Design review of a minibinder against a DUF721 domain-containing protein

The target is a DUF721 domain-containing protein from a Saprospiraceae bacterium.

Target sequence: MLKDRNEQTLKEILLQVINTPQLKDKYLLMSIKDAWKKCFGPTIQQYTTDIKFRAGALTVTINSAPLRHELTLNKEKIITIMNETLNDNCIKTVNVY

Starting binder sequence: SRRERRVFREIRRVVDRFDREVRDSDLDDDALRELLRAIDDLKRPLRRGNIDAVIDAIHGLLAILERIRRRRRRRR

Computed backbone of the complex, before any changes:
């Protein structure tokens, strides 16, 4: 007997909402913020004071000079890990301030 | 703007469809109550045009659905 997969059908309905032009970019930014927390954990999140995303450029503001330096040295790794977590090759560059 | 008003009308249409599909779903009572409460929390932001609050609520709904999906798979 095939299972009723109504939770999957319900998900598809909600995805129609976030594909509207006005919401798509805002939802992508929220997804990026969630991925940042997941990939790097609460300690790095604690020092992250701002996250912005525009035209493929992820910009993070870091309130710790040692952490800022370490992240700056690892930009390519950040791009790879974040895009894998998002399952979307949307991040092209990373700026760390 | 007229484009923004159209966008919010379409979102309301989809949310109303989502509400109906949740009520007709095979989910258990706890999952239904959780989803319907979250849908109700969407109504005020939609009426007021608060797009950031709408996005937050939709993200929450998707998280609830994913939790329900994981729970149903584990019991098998």
């Amino acid at each position: 007997m095939l299972k009723d997969r109504n939770e999957q059908t319900l998900k598809e309905i909600l995805l129609q909402v976030i594909n509207t032009p006005q919401l798509k970019d805002k939802y992508l930014l929220m997804s990026i913020k969630d991925a940042w927390k997941k990939c790097f954990g609460p300690t790095i999140q604690q020092y992250t004071t701002d996250i912005k995303f525009r035209a493929g450029a992820l910009t993070v503001t870091i309130n710790s000079a040692p952490l800022r330096h370490e992240l700056t040295l690892n930009k390519e790794k950040i791009i790879t890990i974040m895009n894998e977590t998002l399952n979307d090759n949307c991040i092209k560059t990373v700026n760390v301030y | 703007s007229r484009r923004e008003r159209r966008v919010f009308r379409e979102i309301r249409r989809v949310v109303d469809r989502f509400d109906r599909e949740v009520r007709d779903s095979d989910l258990d009572d706890d999952a239904l109550r959780e989803l319907l409460r979250a849908i109700d929390d969407l109504k005020r932001p939609l009426r007021r045009g608060n797009i950031d609050a709408v996005i937050d609520a939709i993200h929450g709904l998707l998280a609830i659905l994913e939790r329900i999906r994981r729970r149903r798979r584990r019991r098998r």

All structures and binding outcomes here are computed, and none has been checked by experiment.

The first mutant is Phe18→Tyr + Arg76→Gln, and its predicted effect is negative. In the starting binder, Phe18 on helix 1 lies against target Leu10, Ile13 and Leu14, while Arg76 sits near the like charge of target Lys3. The mutant cannot be placed reliably on the target. A hydroxyl on that greasy patch may cost more than removing the repulsion saves.

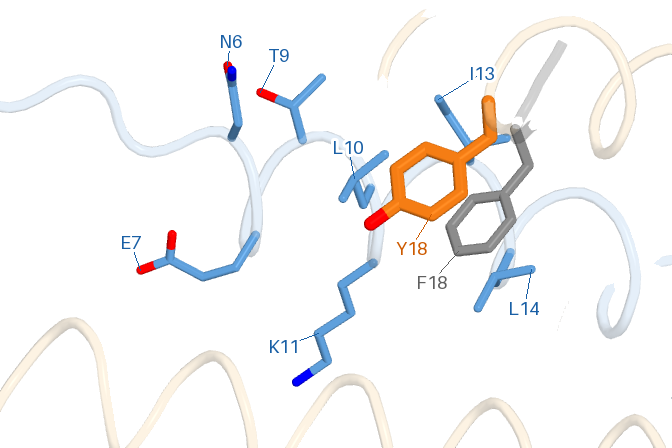
Phe18→Tyr laid onto the earlier pose near target Leu10, Ile13 and Leu14, with the old side chain gray, the new one orange and the target's residues blue. Throughout, dashed lines are the polar contacts of just the one model drawn; the description keeps to bonds found in a majority of the models.

With Ile51→Glu + Val54→Phe + His59→Asp + Leu62→Ala, all on helix 3, predicted affinity is lower, and the binding mode becomes uncertain. Ile51 had rested on target Leu23 and Lys26, His59 had hydrogen-bonded to target Tyr27 and Asp34, and Leu62 had covered target Lys11, Leu14 and Tyr27. Val54 had no lasting contact. Lost hydrophobic surface and an acid facing Asp34 are both plausible causes.

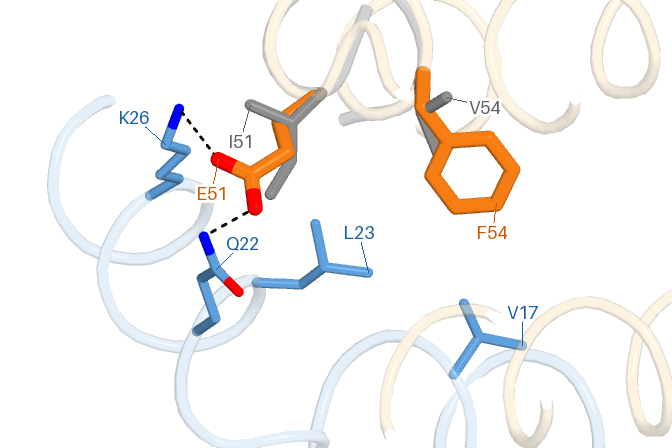
Ile51→Glu and Val54→Phe near target Val17, Gln22, Leu23 and Lys26.

Val7→Glu + Ile58→Leu has a large positive predicted effect. Binder Val7 only grazed the target's loop, whereas glutamate lies along target Gln22 and makes a backbone hydrogen bond with it. Leu58 keeps the contact with target Val17 and adds Ile18 and Tyr27, perhaps because branching farther from the backbone suits this hollow. Nearby, binder Ile11 shifts from target Val17 to Thr20, Val14 gains target Gln16, Val15 reaches target Val17, and Leu62 leaves target Tyr27. Either change could account for the gain, and both are carried forward.

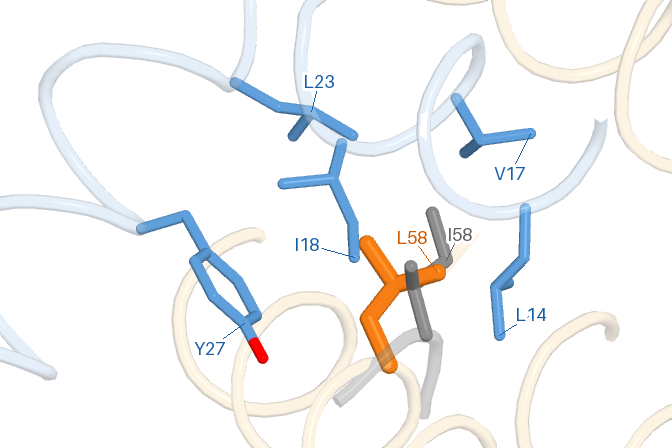
Ile58→Leu among target Leu14, Val17, Ile18, Leu23 and Tyr27.

Against this new best design, Glu21→Ile + Arg69→Lys gives much lower predicted affinity. Binder Glu21 had formed a salt bridge with target Arg5 and leaned on Ile13, while Arg69 had lain against target Glu7, close to the like charge of Lys11. No dependable complex emerges. Lysine keeps the charge but isoleucine cannot keep the salt bridge, which may be the costlier change.

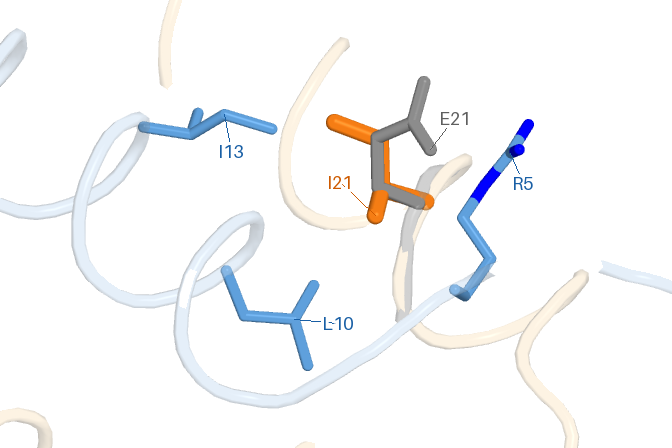
Glu21→Ile laid onto the earlier pose beside target Arg5, Leu10 and Ile13.

The predicted effect of Arg23→Trp + Ile51→Trp + Leu62→Trp + Glu66→Gln is strongly negative, and the model does not settle on a placement. Binder Arg23 had no regular partner, but Ile51 met target Leu23 and Lys26, Leu62 met target Leu14, and Glu66 paired with target Lys11. Tryptophan may be too bulky at 51 or 62, and glutamine also gives up the charge pair.

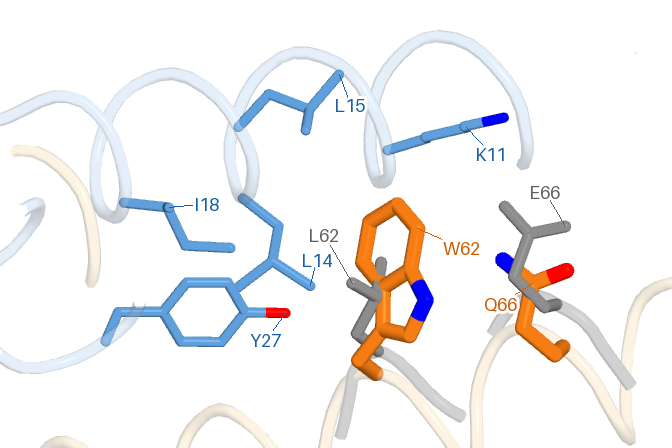
Leu62→Trp and Glu66→Gln near target Lys11, Leu14, Leu15, Ile18 and Tyr27.

Predicted affinity is also much lower for Glu21→Ala + Ser25→Gly + Val54→Ile + His59→Phe, whose position on the target is unresolved. Alanine removes the salt bridge to target Arg5, and glycine may loosen a binder loop that had no stable contact. Val54 had touched target Leu23, and His59 target Tyr27 and Met30. The loss cannot be assigned to any one change.

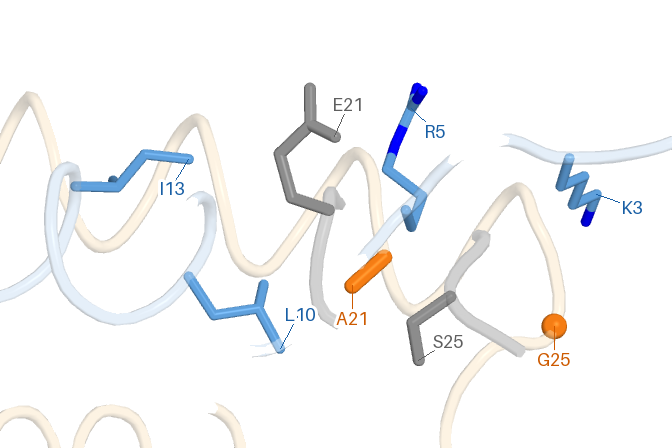
Glu21→Ala and Ser25→Gly laid onto the earlier pose near target Lys3, Arg5, Leu10 and Ile13.

For Leu27→Phe + Leu62→Met, the predicted effect is positive. In the binder's loop, Phe27 settles against target Leu10, which leucine only brushed. On helix 3, Met62 extends from target Leu14 to Lys11 and Leu15, as a long, flexible side chain might on a shallow surface. Binder Glu7 also picks up target Pro21, while Ile51 loses target Lys26. This mutant becomes the best design so far.

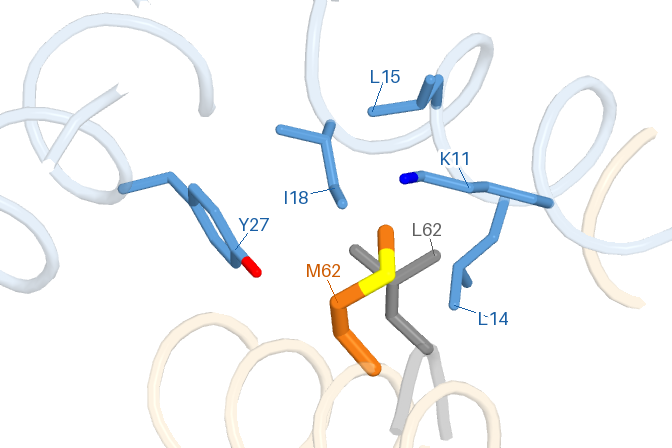
Leu62→Met beside target Lys11, Leu14, Leu15, Ile18 and Tyr27.

Ile11→Val + Glu66→Gln comes out with lower predicted affinity. Binder Val11 still meets target Thr20 and Leu23, though with a smaller side chain, and Ile51 regains target Lys26. Gln66 hardly reaches target Lys11, with which glutamate formed a salt bridge. That loss is the most visible difference, but a looser fit at 11 could also be responsible.

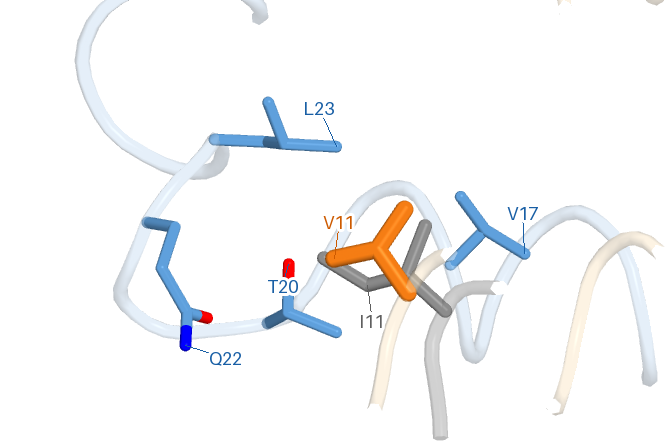
Ile11→Val near target Val17, Thr20, Gln22 and Leu23.

With Ile11→Leu + Arg17→Leu, both on helix 1, the predicted effect is negative. Leu11 keeps target Thr20 and Leu23 and adds Val17. Binder Leu17 stays on target Ile13 but cannot make arginine's hydrogen bond to Gln16. Elsewhere, binder Ser25 gains a hydrogen bond to target Asn6, and binder Glu7 leaves target Pro21. The Gln16 bond may matter, or position 11 may prefer isoleucine's shape.

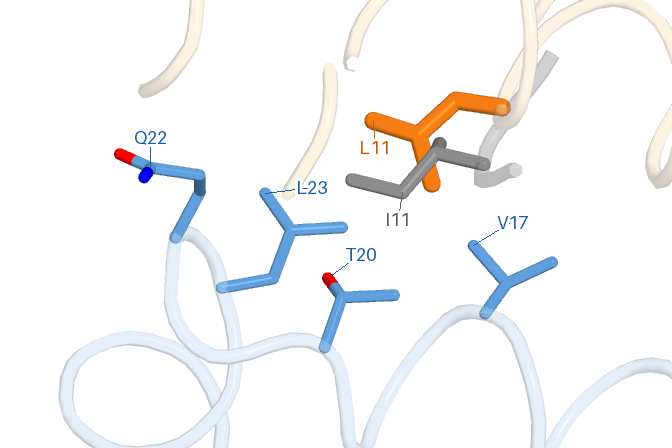
Ile11→Leu near target Val17, Thr20, Gln22 and Leu23.

Glu21→Leu + Ser25→Gln + Asp56→Leu + His59→Tyr has much lower predicted affinity and no trustworthy binding mode. In the best design so far, Glu21 lies on target Ile13, and His59 covers target Tyr27 and Met30 and hydrogen-bonds to Asp34. Ser25 only skims target Arg5 and Leu10, as Asp56 does Met30. Every replacement of Glu21 has now accompanied a large loss, though always alongside other changes.

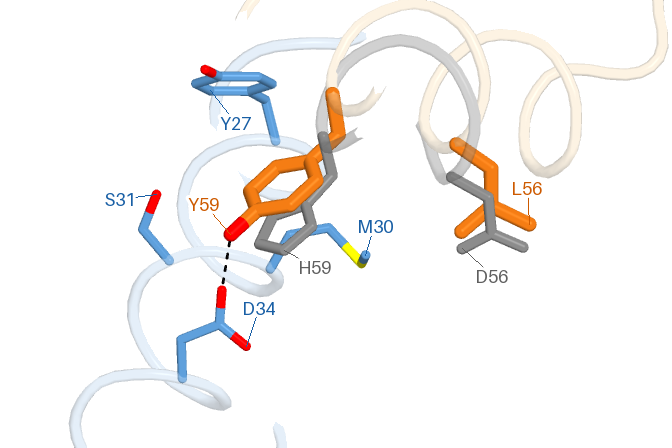
His59→Tyr and Asp56→Leu near target Tyr27, Met30, Ser31 and Asp34.

The predicted effect of Val14→Ser + Leu61→Lys is strongly negative, with no well-defined complex. Binder Val14 had sat against target Gln16 and Val17, and Leu61 against target Leu14. Both changes put polar groups on the hydrophobic middle of the interface, where they would probably shed water without finding a partner.

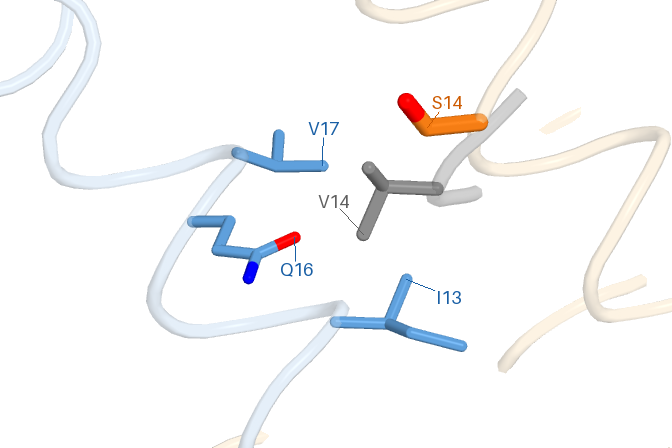
Val14→Ser beside target Ile13, Gln16 and Val17.

For Glu4→Gln + Leu58→Ala, predicted affinity is far lower and the placement is unreliable. Binder Glu4 had only a marginal contact with target Gln22, whereas Leu58 filled the space among target Val17, Ile18 and Tyr27. The cavity that alanine would leave is the likelier cause.

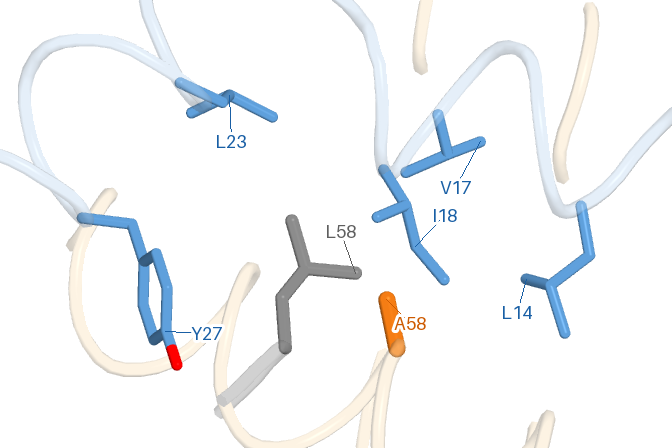
Leu58→Ala among target Leu14, Val17, Ile18, Leu23 and Tyr27.

Ser25→Tyr + Glu66→Met is about neutral in predicted effect and is not kept. Binder Tyr25 reaches target Asn6 and Glu7, replacing serine's faint contacts with Arg5 and Leu10. Met66 lies along target Lys11 without a salt bridge. That bridge therefore seems dispensable, at least when other contacts are added.

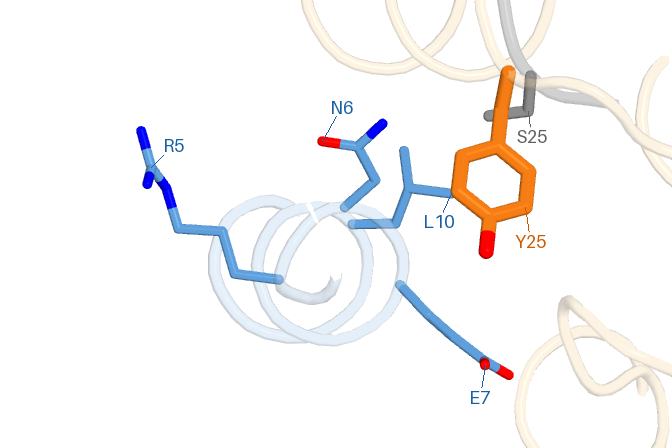
Ser25→Tyr near target Arg5, Asn6, Glu7 and Leu10.

Glu7→Lys + Val15→Leu + Arg17→Tyr + Ile55→Tyr gives much lower predicted affinity, and its fit on the target is in doubt. Binder Glu7 had met target Pro21 and Gln22, Val15 had grazed target Val17, and Arg17 had bonded to target Gln16. Ile55 was nestled among target Leu23, Lys26, Tyr27 and Met30. Tyrosine may crowd that site, though the charge reversal at 7 or the lost arginine could matter too.

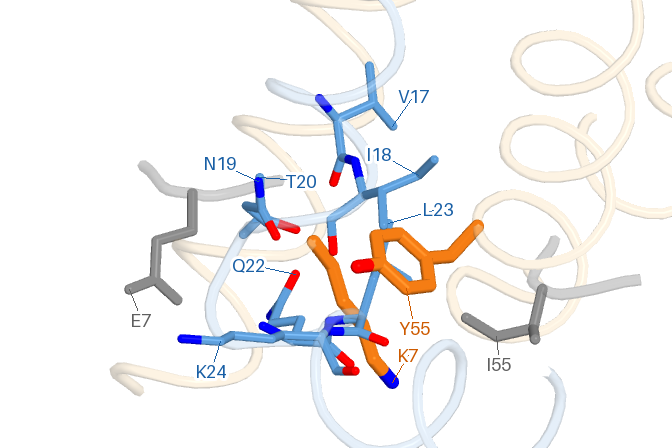
Ile55→Tyr and Glu7→Lys laid onto the earlier pose near target Val17, Ile18, Thr20, Gln22 and Leu23.

With His59→Glu + Met62→Leu, the predicted effect is again strongly negative, and no clear arrangement is found. Leucine undoes the methionine that spanned target Lys11, Leu14 and Leu15, but earlier designs were placed well with Leu62. Suspicion falls more on Glu59, which, like the earlier aspartate, puts a negative charge where histidine bonded to target Asp34.

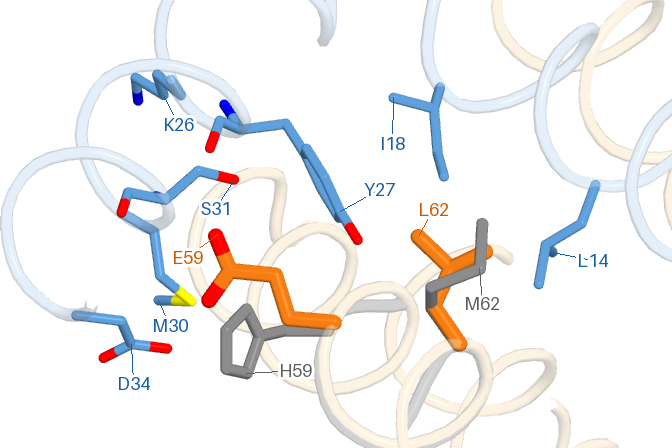
Met62→Leu and His59→Glu laid onto the earlier pose near target Leu14, Tyr27, Met30 and Asp34.

Asp24→Ser + Phe27→Leu leaves predicted affinity about level and is not adopted. Binder position 24 stays clear of the target, and Leu27 has only a weak contact with target Leu10. Meanwhile binder Asp26 gains a hydrogen bond to target Asn6, and Ile11 reaches target Gln22. Unless these compensate, Met62 probably contributed more than Phe27 to their earlier joint gain.

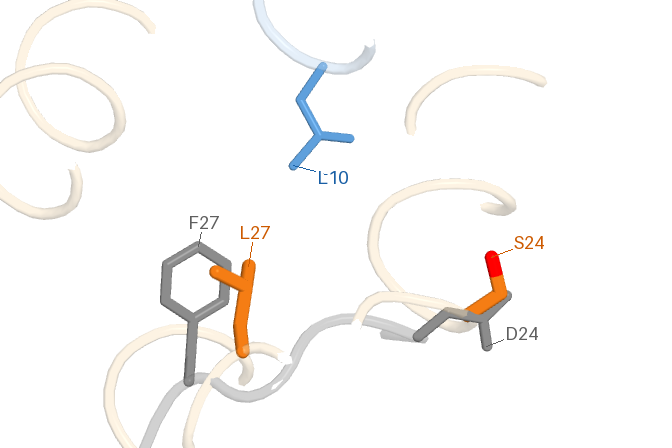
Phe27→Leu and Asp24→Ser, with target Leu10.

Predicted affinity is far lower with Phe27→Ile + Ile55→Gly, and the complex cannot be modelled with confidence. Phe27 had rested on target Leu10, but that position has just tolerated leucine. Gly55 is the stronger suspect, since it vacates the site among target Leu23, Lys26, Tyr27 and Met30 and may weaken helix 3.

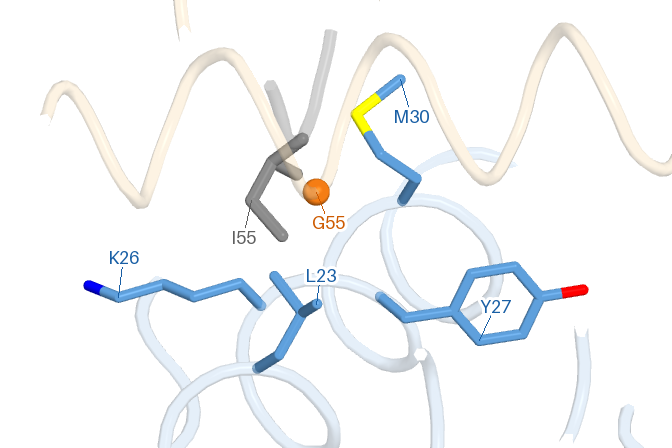
Ile55→Gly beside target Leu23, Lys26, Tyr27 and Met30.

Glu4→Met + Phe8→Met has essentially no predicted effect, so the best design so far stands. Both old side chains only brushed target Gln22, and neither methionine holds a contact. These positions near the start of helix 1 appear to lie outside the working interface.

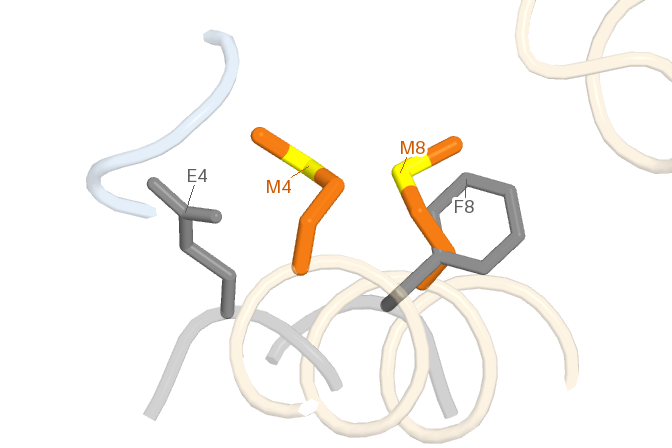
Glu4→Met and Phe8→Met, with the old binder laid onto the new pose and no target residue close enough to draw.

Ile55→Val + His59→Phe + Leu65→Val + Ile68→Val gives higher predicted affinity. Val55 keeps target Lys26, Tyr27 and Met30 but releases Leu23, and binder Ile51 moves from Leu23 to Lys26. Phe59 gives up the hydrogen bond to target Asp34, yet still covers Tyr27, Met30 and Asp34 and adds Ser31. Val65 loosens leucine's hold on target Leu10 and Lys11, and Val68 newly skims target Glu7. Broader ring contact may explain the gain, but Phe59 also appeared in a mutant that fared much worse, so it cannot be credited alone. All four changes are kept.

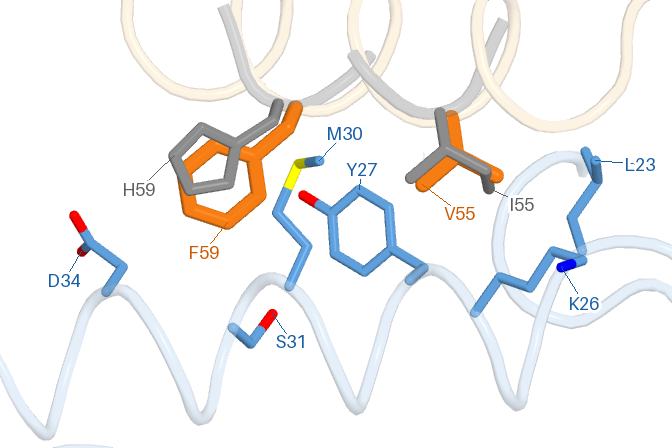
Ile55→Val and His59→Phe near target Leu23, Lys26, Tyr27, Met30, Ser31 and Asp34.

That mutant is the best design overall, with a confidently modelled interface and much higher predicted affinity than the start. It carries Val7→Glu + Leu27→Phe + Ile55→Val + Ile58→Leu + His59→Phe + Leu62→Met + Leu65→Val + Ile68→Val.

Final binder sequence: SRRERREFREIRRVVDRFDREVRDSDFDDDALRELLRAIDDLKRPLRRGNIDAVVDALFGLMAIVERVRRRRRRRR

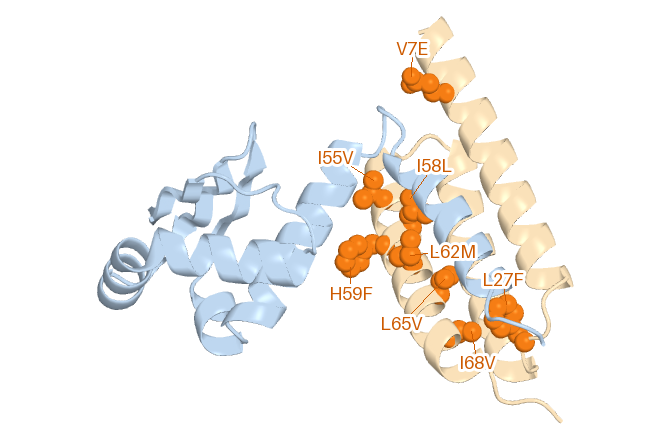
The final complex, with the target pale blue, the binder pale orange and side chains that differ from the start as orange spheres.

The predictions favor a binder that covers the target's hydrophobic face, from Leu10 through Met30, with moderately sized nonpolar side chains. On binder helix 1, that means Ile11 against target Thr20 and Leu23, Val14 against Val17, and Phe18 over Leu10, Ile13 and Leu14. On helix 3, it means Val or Ile at 55 beside target Tyr27 and Met30, Leu58 among Val17, Ile18 and Tyr27, Leu61 on Leu14, and Met62 reaching Leu15. At binder position 59, they favor an uncharged ring, histidine or, in the final setting, phenylalanine.

Around the rim, the favored designs keep binder Glu7 at target Gln22, Arg17 and Glu21 beside target Ile13, and Asp52 paired with target Lys26. Binder Glu66 pairs with target Lys11 but seems replaceable, and positions 4, 8 and 24 look permissive. The predictions argue against acids facing target Asp34, polar groups at binder 14, 18 or 61, cavities at 55 or 58, and large rings at 51, 55 or 62. Each of these preferences is inferred from changes made in combination.